The target is an oxidoreductase molybdopterin-binding domain-containing protein from Mycobacteriaceae.

Target sequence: MIVAWVFAVAALSGCSPEVTNLAAEVVTVHNAQVAPGQPIATAGKPVLSVYDGSDRTVFDLAGLEKLGTARSRLYEPYVKQNITFEGVPAQNLATYLALDRADRIDVVALDGLELTIGVGDLLDSKALFATRTDGQEIPIADGGPTRLVFPGDPLASDLNQWIWSLATVTILRA

Starting minibinder: MMTVEEAKKELKRIAEEFLKDPKNADFDGLKKKVIKLMKNTDDLEILIAALRLGNIIWRFENELAKQ

In silico complex, binder last:
């Protein structure tokens, strides 16, 4: 006589949330406080310089963050740790400067590393010009004062695009 | 806080450890040493040189991982 079969079909074999939730979330922290092209007064320590034709804007921290900020908890590939970054989304910079997806930026780090990156790729990657890690200003030892980080692809997976100590951005209009 | 001379010696030591056998280097250990050096110096030229060395090590690691 076969005794009662305990059928324990756990729903564990059909778990799909880990597949659908692997992308980094980006959460707005501050909305933009300036209109596109509005001059931003800067009197503090420079954290990023932006060149657009004959125009040059030297941002301090407060001025740069007036473009609006978002946060994202990212796996940082150099130190291989999860870090909460806050910074200016590439979309906010693109809106402020009226950039098109066909445009490019040339970026230079404090150590002289230079890369050219498509605006379309920055937007698709939800790139952040990061100004804070775990709520704090970024010291140079952690890749500050400004970093370029990527919540999503295509740039998140291209590890050479993750920039420590970003110093200048030059707009290359198509 | 390291003196400039101590920081230069440490920077050289990290670079020499990397160059001894780059393909089998302890990339994570070397990168941690670079960050520790940057946290223990306030000399800007040393900070920039350490940043550059860390990027060289990391980008070599990235290229090796593609093979």
């Amino acid at each position: 006589m076969i005794v009662a079969w305990v059928f324990a079909v756990a729903a564990l074999s059909g778990c799909s949330p880990e597949v659908t939730n692997l992308a980094a979330e980006v959460v707005t922290v501050h909305n933009a406080q300036v209109a596109p092209g509005q001059p931003i007064a800067t009197a503090g320590k420079p954290v990023l310089s932006v060149y657009d034709g004959s125009d040059r804007t030297v941002f301090d921290l407060a001025g740069l963050e007036k473009l609006g900020t978002a946060r994202s908890r990212l796996y940082e590939p150099y130190v291989k740790q999860n870090i909460t970054f806050e910074g200016v989304p590439a979309q906010n910079l693109a809106t402020y400067l009226a950039l098109d997806r066909a445009d490019r930026i040339d970026v230079v780090a404090l150590d002289g590393l230079e890369l050219t990156i498509g605006v379309g790729d920055l937007l698709d990657s939800k790139a952040l010009f990061a100004t804070r890690t775990d709520g704090q200003e970024i010291p140079i030892a952690d890749g500050g004062p400004t970093r370029l980080v990527f919540p999503g692809d295509p740039l998140a997976s291209d590890l050479n695009q993750w920039i420590w100590s970003l110093a200048t951005v030059t707009i290359l209009r198509a | 806080m390291m003196t400039v001379e101590e920081a230069k010696k440490e920077l050289k030591r990290i670079a020499e450890e990397f160059l001894k056998d780059p393909k089998n280097a302890d990339f994570d250990g070397l990168k941690k040493k670079v960050i520790k050096l940057m946290k223990n110096t306030d000399d800007l030229e040393i900070l920039i040189a350490a940043l550059r060395l860390g990027n060289i090590i990391w980008r070599f690691e990235n290229e090796l991982a593609k093979q």

All structures and binding effects here are model predictions, not experimental findings.

## Design 1: p.Lys31Pro

Introduced into the starting binder, our first baseline, p.Lys31Pro produces a large loss in predicted binding. Lys31, on the binder's second helix, rests against target Tyr78 and hydrogen-bonds to its backbone. With proline, the binder cannot be placed reliably on the target. Proline lacks a backbone NH, so it probably disrupts the helix as well as removing that bond.

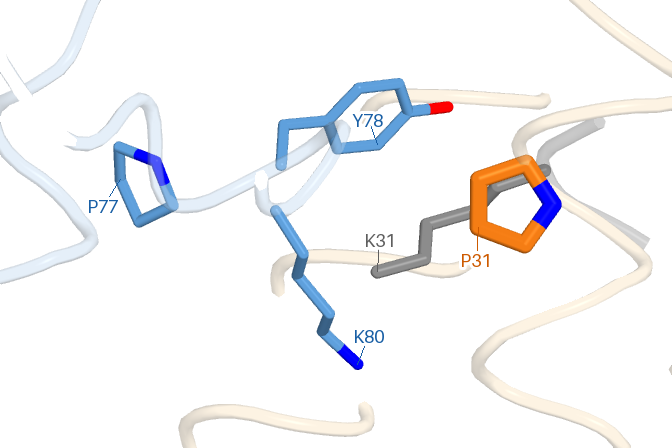
Binder p.Lys31Pro, with the old side chain gray, the new one orange, and target Pro77, Tyr78 and Lys80 blue. Only one of the repeated predictions is pictured each time, with dashes for its possible hydrogen bonds; the description keeps to bonds found in a majority of the models.

## Design 2: p.Ile48Asn

If p.Ile48Asn were made, binding would be expected to suffer badly. Ile48, on the binder's third helix, only grazes target Leu110 and Asp111, yet the mutant has no dependable binding orientation. Such light contacts don't explain the loss; isoleucine may instead support the binder's own packing.

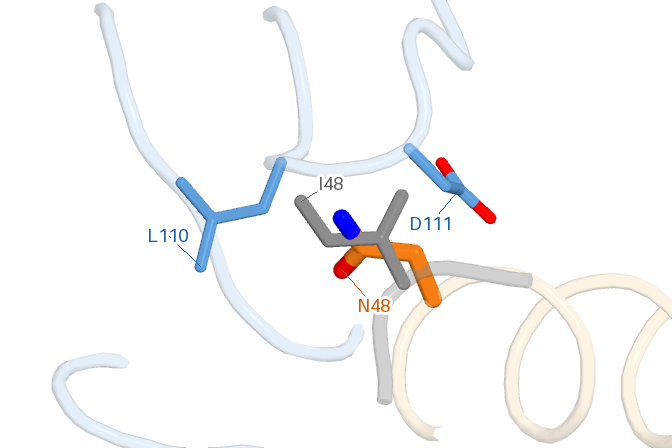
Binder p.Ile48Asn beside target Leu110 and Asp111.

## Design 3: p.Ile48Ser

With p.Ile48Ser included, the binder is predicted to fall far below the baseline. Again, no convincing complex forms in the model. Two different polar replacements fare alike, which suggests that this position needs hydrophobic bulk or a better helix former than either.

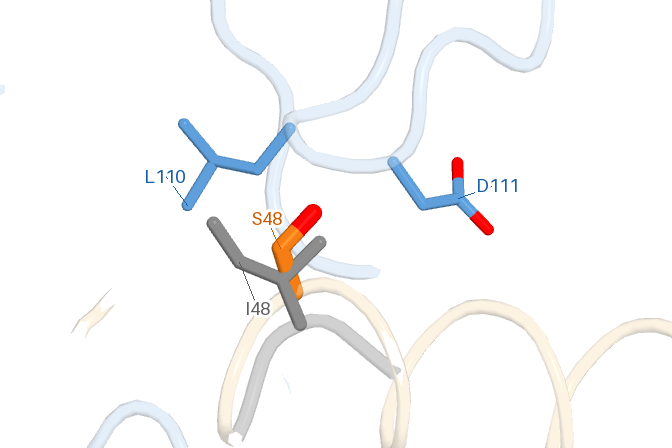
Binder p.Ile48Ser beside target Leu110 and Asp111.

## Design 4: p.Lys39Val/p.Leu51Lys

Here's the takeaway for p.Lys39Val/p.Leu51Lys: predicted binding deteriorates sharply. In the baseline, binder Lys39 touches target Ala141 and forms a salt bridge with Asp142, while binder Leu51 lies against target Asp111 and Trp164. The double mutant's placement is uncertain. Valine cannot make the salt bridge, and lysine at 51 may bury a charge against the tryptophan, but the two effects can't be separated here.

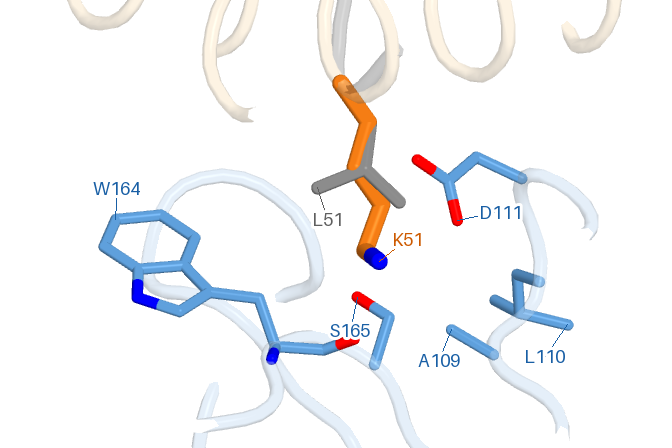
Binder p.Leu51Lys, laid onto the earlier design's pose, with target Leu110, Asp111, Trp164 and Ser165.

## Design 5: p.Lys31Asn

In the model, p.Lys31Asn appears to improve binding, and it joins the baseline. Asn31 still leans on target Tyr78 but gives up the backbone hydrogen bond. The likely benefit is that a neutral side chain replaces a positive one close to target Lys80.

Other contacts rearrange too. Binder Ile35, Met38 and Leu47 gain packing with target Val79, Trp164 and Ala141, respectively, while target Lys80 loses its packing with binder Asp28 and its salt bridge with binder Glu61.

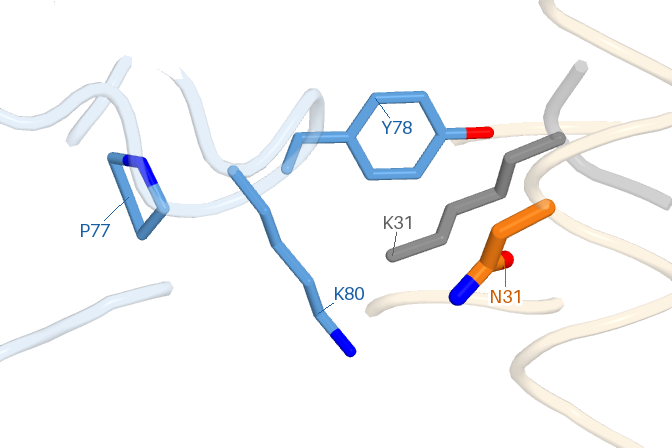
Binder p.Lys31Asn with target Pro77, Tyr78 and Lys80.

## Design 6: p.Trp58Tyr

For p.Trp58Tyr, the predicted verdict is a loss. Trp58, on the binder's third helix, covers a hydrophobic patch of target Pro77, Tyr78 and Leu159. Tyrosine keeps the Tyr78 contact and hydrogen-bonds to the Pro77 backbone, but no longer packs against Pro77 or Leu159. Binder Met38 also leaves target Trp164. The new bond apparently doesn't repay the lost nonpolar contact.

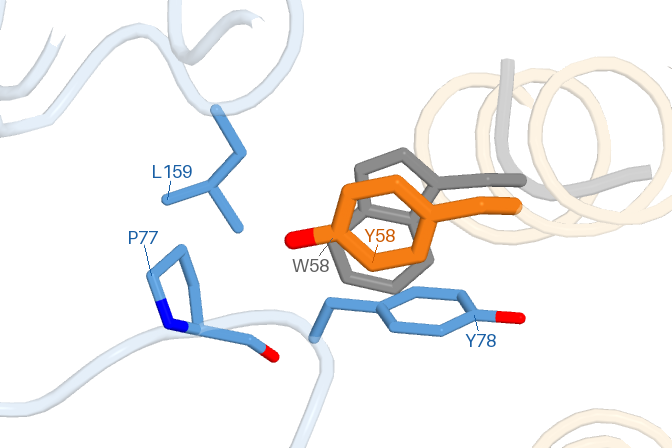
Binder p.Trp58Tyr with target Pro77, Tyr78 and Leu159.

## Design 7: p.Val34Tyr

Added to the baseline, p.Val34Tyr produces a steep drop in computed binding. Val34, on the binder's second helix, just brushes target Tyr78, and the mutant finds no well-defined place on the target. There may simply be no room for an aromatic ring here.

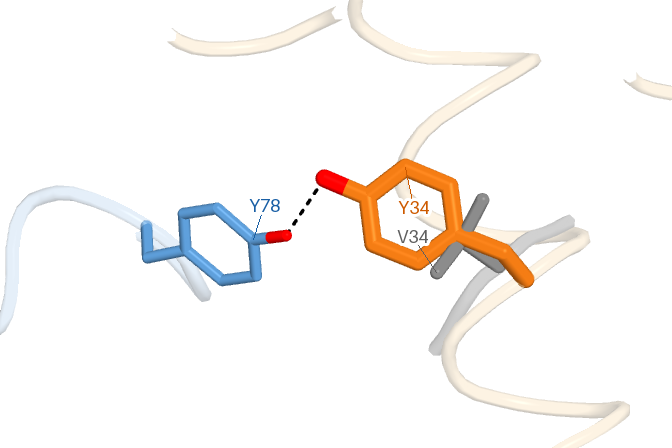
Binder p.Val34Tyr next to target Tyr78.

## Design 8: p.Trp58Phe

If p.Trp58Phe were made, binding would be expected to improve, so it is carried forward with Asn31. Binder Phe58 reaches target Pro77, Tyr78 and Leu159 just as tryptophan does, so the contacts alone don't explain the gain. Taken with the tyrosine result, it suggests that this patch prefers a compact ring with no polar group.

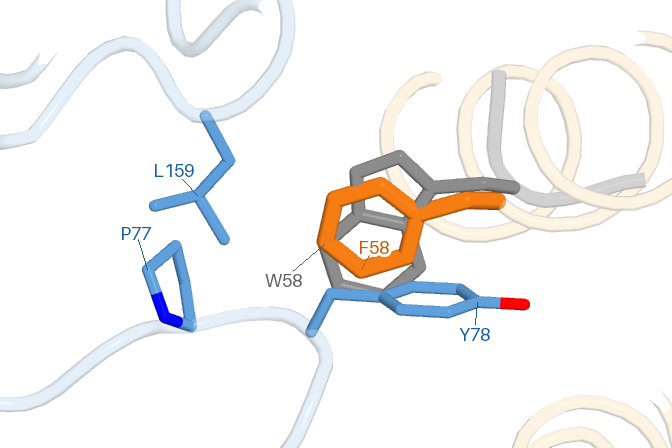
Binder p.Trp58Phe with target Pro77, Tyr78 and Leu159.

## Design 9: p.Leu47Ile

As long as p.Leu47Ile is included, the binder is predicted to trail the baseline by a wide margin. Leu47, on its third helix, spans target Ile140 and Ala141. Isoleucine keeps only Ile140, and the binder shifts on the target. The two residues are isomers, so shape is the likely issue: isoleucine branches closer to the backbone.

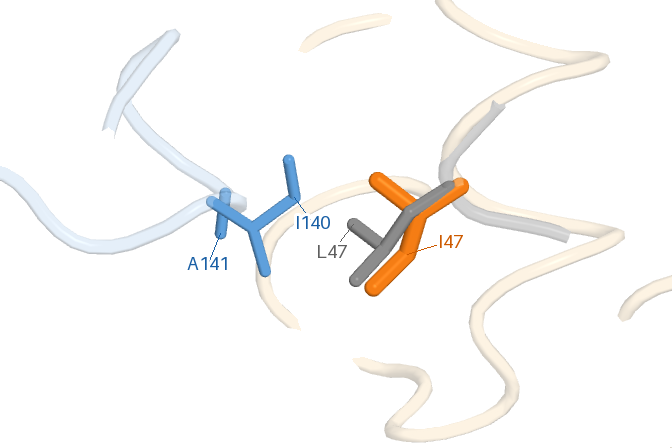
Binder p.Leu47Ile with target Ile140 and Ala141.

## Design 10: p.Arg59Lys

The takeaway for p.Arg59Lys is that modelled binding deteriorates severely. Binder Arg59 lies against target Leu113 and Asn160 and hydrogen-bonds to the latter's backbone. Lysine preserves the charge but yields no trustworthy complex, so arginine's reach and flat, hydrogen-bonding guanidinium group probably matter.

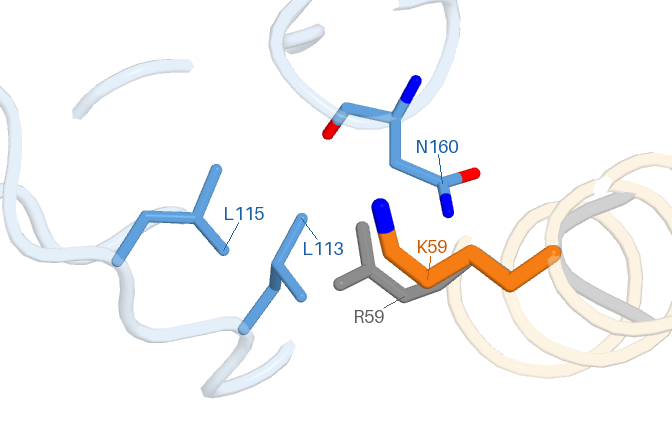
Binder p.Arg59Lys, laid onto the earlier design's pose, with target Leu113, Leu115 and Asn160.

## Design 11: p.Asn55Gly

The p.Asn55Gly mutation appears to impair predicted binding. Binder Asn55 hydrogen-bonds to target Asp111, whereas glycine makes no lasting contact. Binder Met38 and Ile48 also lose their packing with target Trp164 and Asp111, respectively, and binder Arg59 loses its bond to the target backbone. Glycine's flexibility may loosen the third helix, spreading the damage.

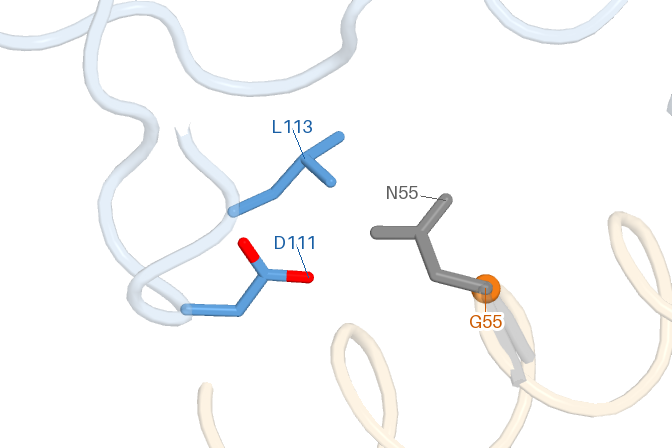
Binder p.Asn55Gly with target Asp111 and Leu113.

## Design 12: p.Lys39Met

For p.Lys39Met, the computed verdict is a large loss. Methionine resembles lysine in length, but it forfeits the salt bridge to target Asp142 and hardly reaches Ala141. Binder Met38 and Leu47 come away from target Trp164 and Ala141, respectively. Although binder Glu61 regains its salt bridge with target Lys80, the charge pair at 39 seems much more valuable.

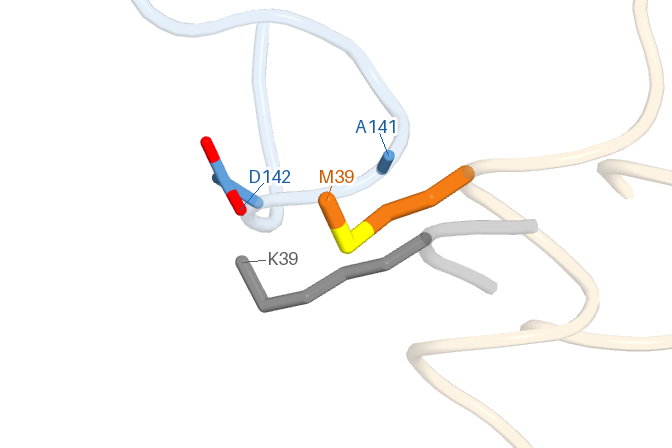
Binder p.Lys39Met with target Ala141 and Asp142.

## Design 13: p.Arg52Lys/p.Asn62Gln

Introduced together, p.Arg52Lys/p.Asn62Gln produce a gain in predicted binding, and both enter the baseline. On the binder's third helix, Lys52 stays against target Asp111 without arginine's bond to its backbone. Binder Gln62 keeps contact with target Leu159 and packs against Asn160 instead of hydrogen-bonding to it.

Binder Phe58 also loses target Pro77, and binder Glu63 loses a hydrogen bond to target Asn160. These changes don't readily explain a gain, and neither mutation can be credited alone.

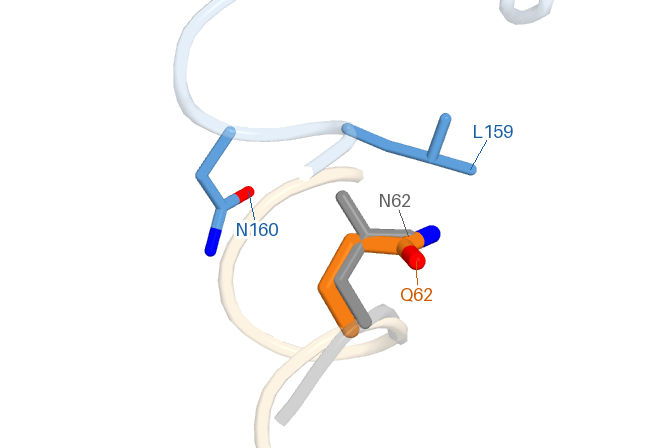
Binder p.Asn62Gln with target Leu159 and Asn160.

## Design 14: p.Gly54Phe

If p.Gly54Phe were made, binding would be heavily compromised, according to the prediction. Binder Gly54 scarcely meets target Tyr78, while phenylalanine presses against both Tyr78 and Trp164. However, binder Asn31 and Ile35 lose target Tyr78, and Ile35 also loses target Val79. The added ring seems to crowd the second helix off its site.

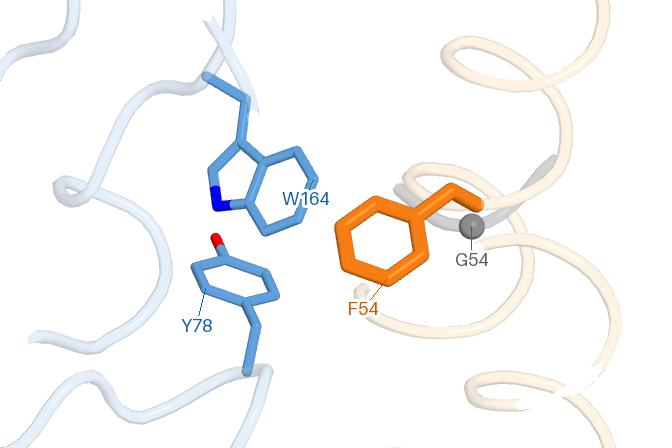
Binder p.Gly54Phe with target Tyr78 and Trp164.

## Design 15: p.Lys39Tyr/p.Asn55Arg

With p.Lys39Tyr/p.Asn55Arg included, the binder is expected to greatly underperform the baseline. Tyr39 touches target Ala141 and replaces the Asp142 salt bridge with a hydrogen bond. Arg55 makes the opposite trade at target Asp111 and also reaches Leu113.

Some contacts appear elsewhere, including binder Phe58 with target Pro77, but the packing that arrives with Asn31 in design 5 disappears. Losing the charge at 39 is a plausible cause, given the methionine result, though Arg55 may contribute.

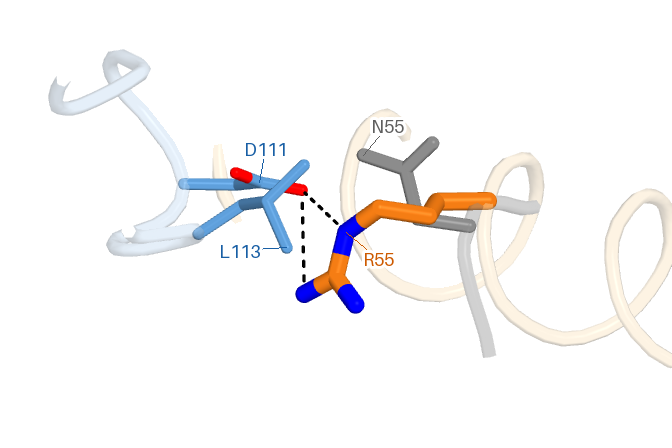
Binder p.Asn55Arg with target Asp111 and Leu113.

## Design 16: p.Leu47Met

Here's the takeaway for p.Leu47Met: predicted binding weakens. Like isoleucine, methionine holds target Ile140 but misses Ala141. The penalty is smaller, perhaps because a flexible, unbranched chain is easier to accommodate.

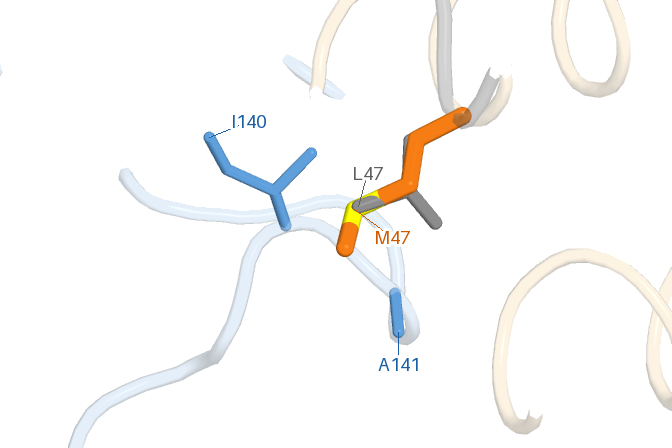
Binder p.Leu47Met with target Ile140 and Ala141.

## What the predictions favor

The best overall is design 13, carrying p.Lys31Asn/p.Arg52Lys/p.Trp58Phe/p.Asn62Gln. Its interface is modelled with confidence, and it is predicted to bind far better than the starting binder.

Final sequence: MMTVEEAKKELKRIAEEFLKDPKNADFDGLNKKVIKLMKNTDDLEILIAALKLGNIIFRFEQELAKQ

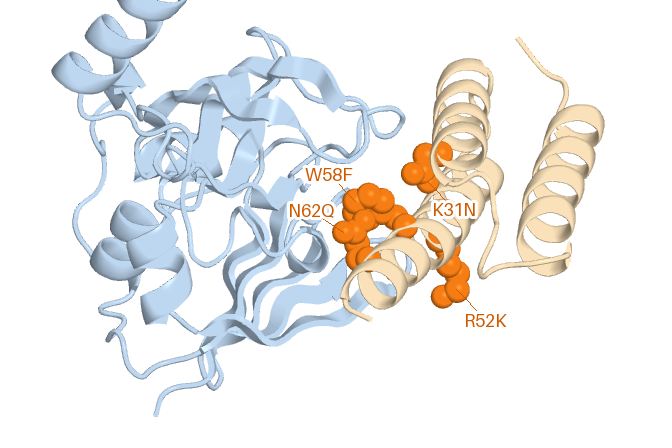
The whole final complex, with the target pale blue, the binder pale orange and the side chains that differ from the start as orange spheres.

The predictions favor a binder that presents closely fitted nonpolar side chains from two helices. Its Ile35 meets target Tyr78 and Val79, and its Met38 and Leu51 meet target Trp164. Leucine is preferred at 47, spanning target Ile140 and Ala141, and phenylalanine at 58, against target Tyr78 and Leu159.

Among polar contacts, they favor binder Lys39 paired with target Asp142, binder Asn55 bonded to target Asp111, and binder Arg59 bonded to the backbone of target Asn160. Neutral asparagine suits position 31 near target Lys80, and binder Lys52 and Gln62 are favored as a pair.

On the binder, they argue against proline at 31, glycine at 55, small polar residues at 48, aromatic rings at 34 or 54, tyrosine at 58 and removing the charge at 39. Even conservative replacements of Leu47 or Arg59 are predicted to cost binding.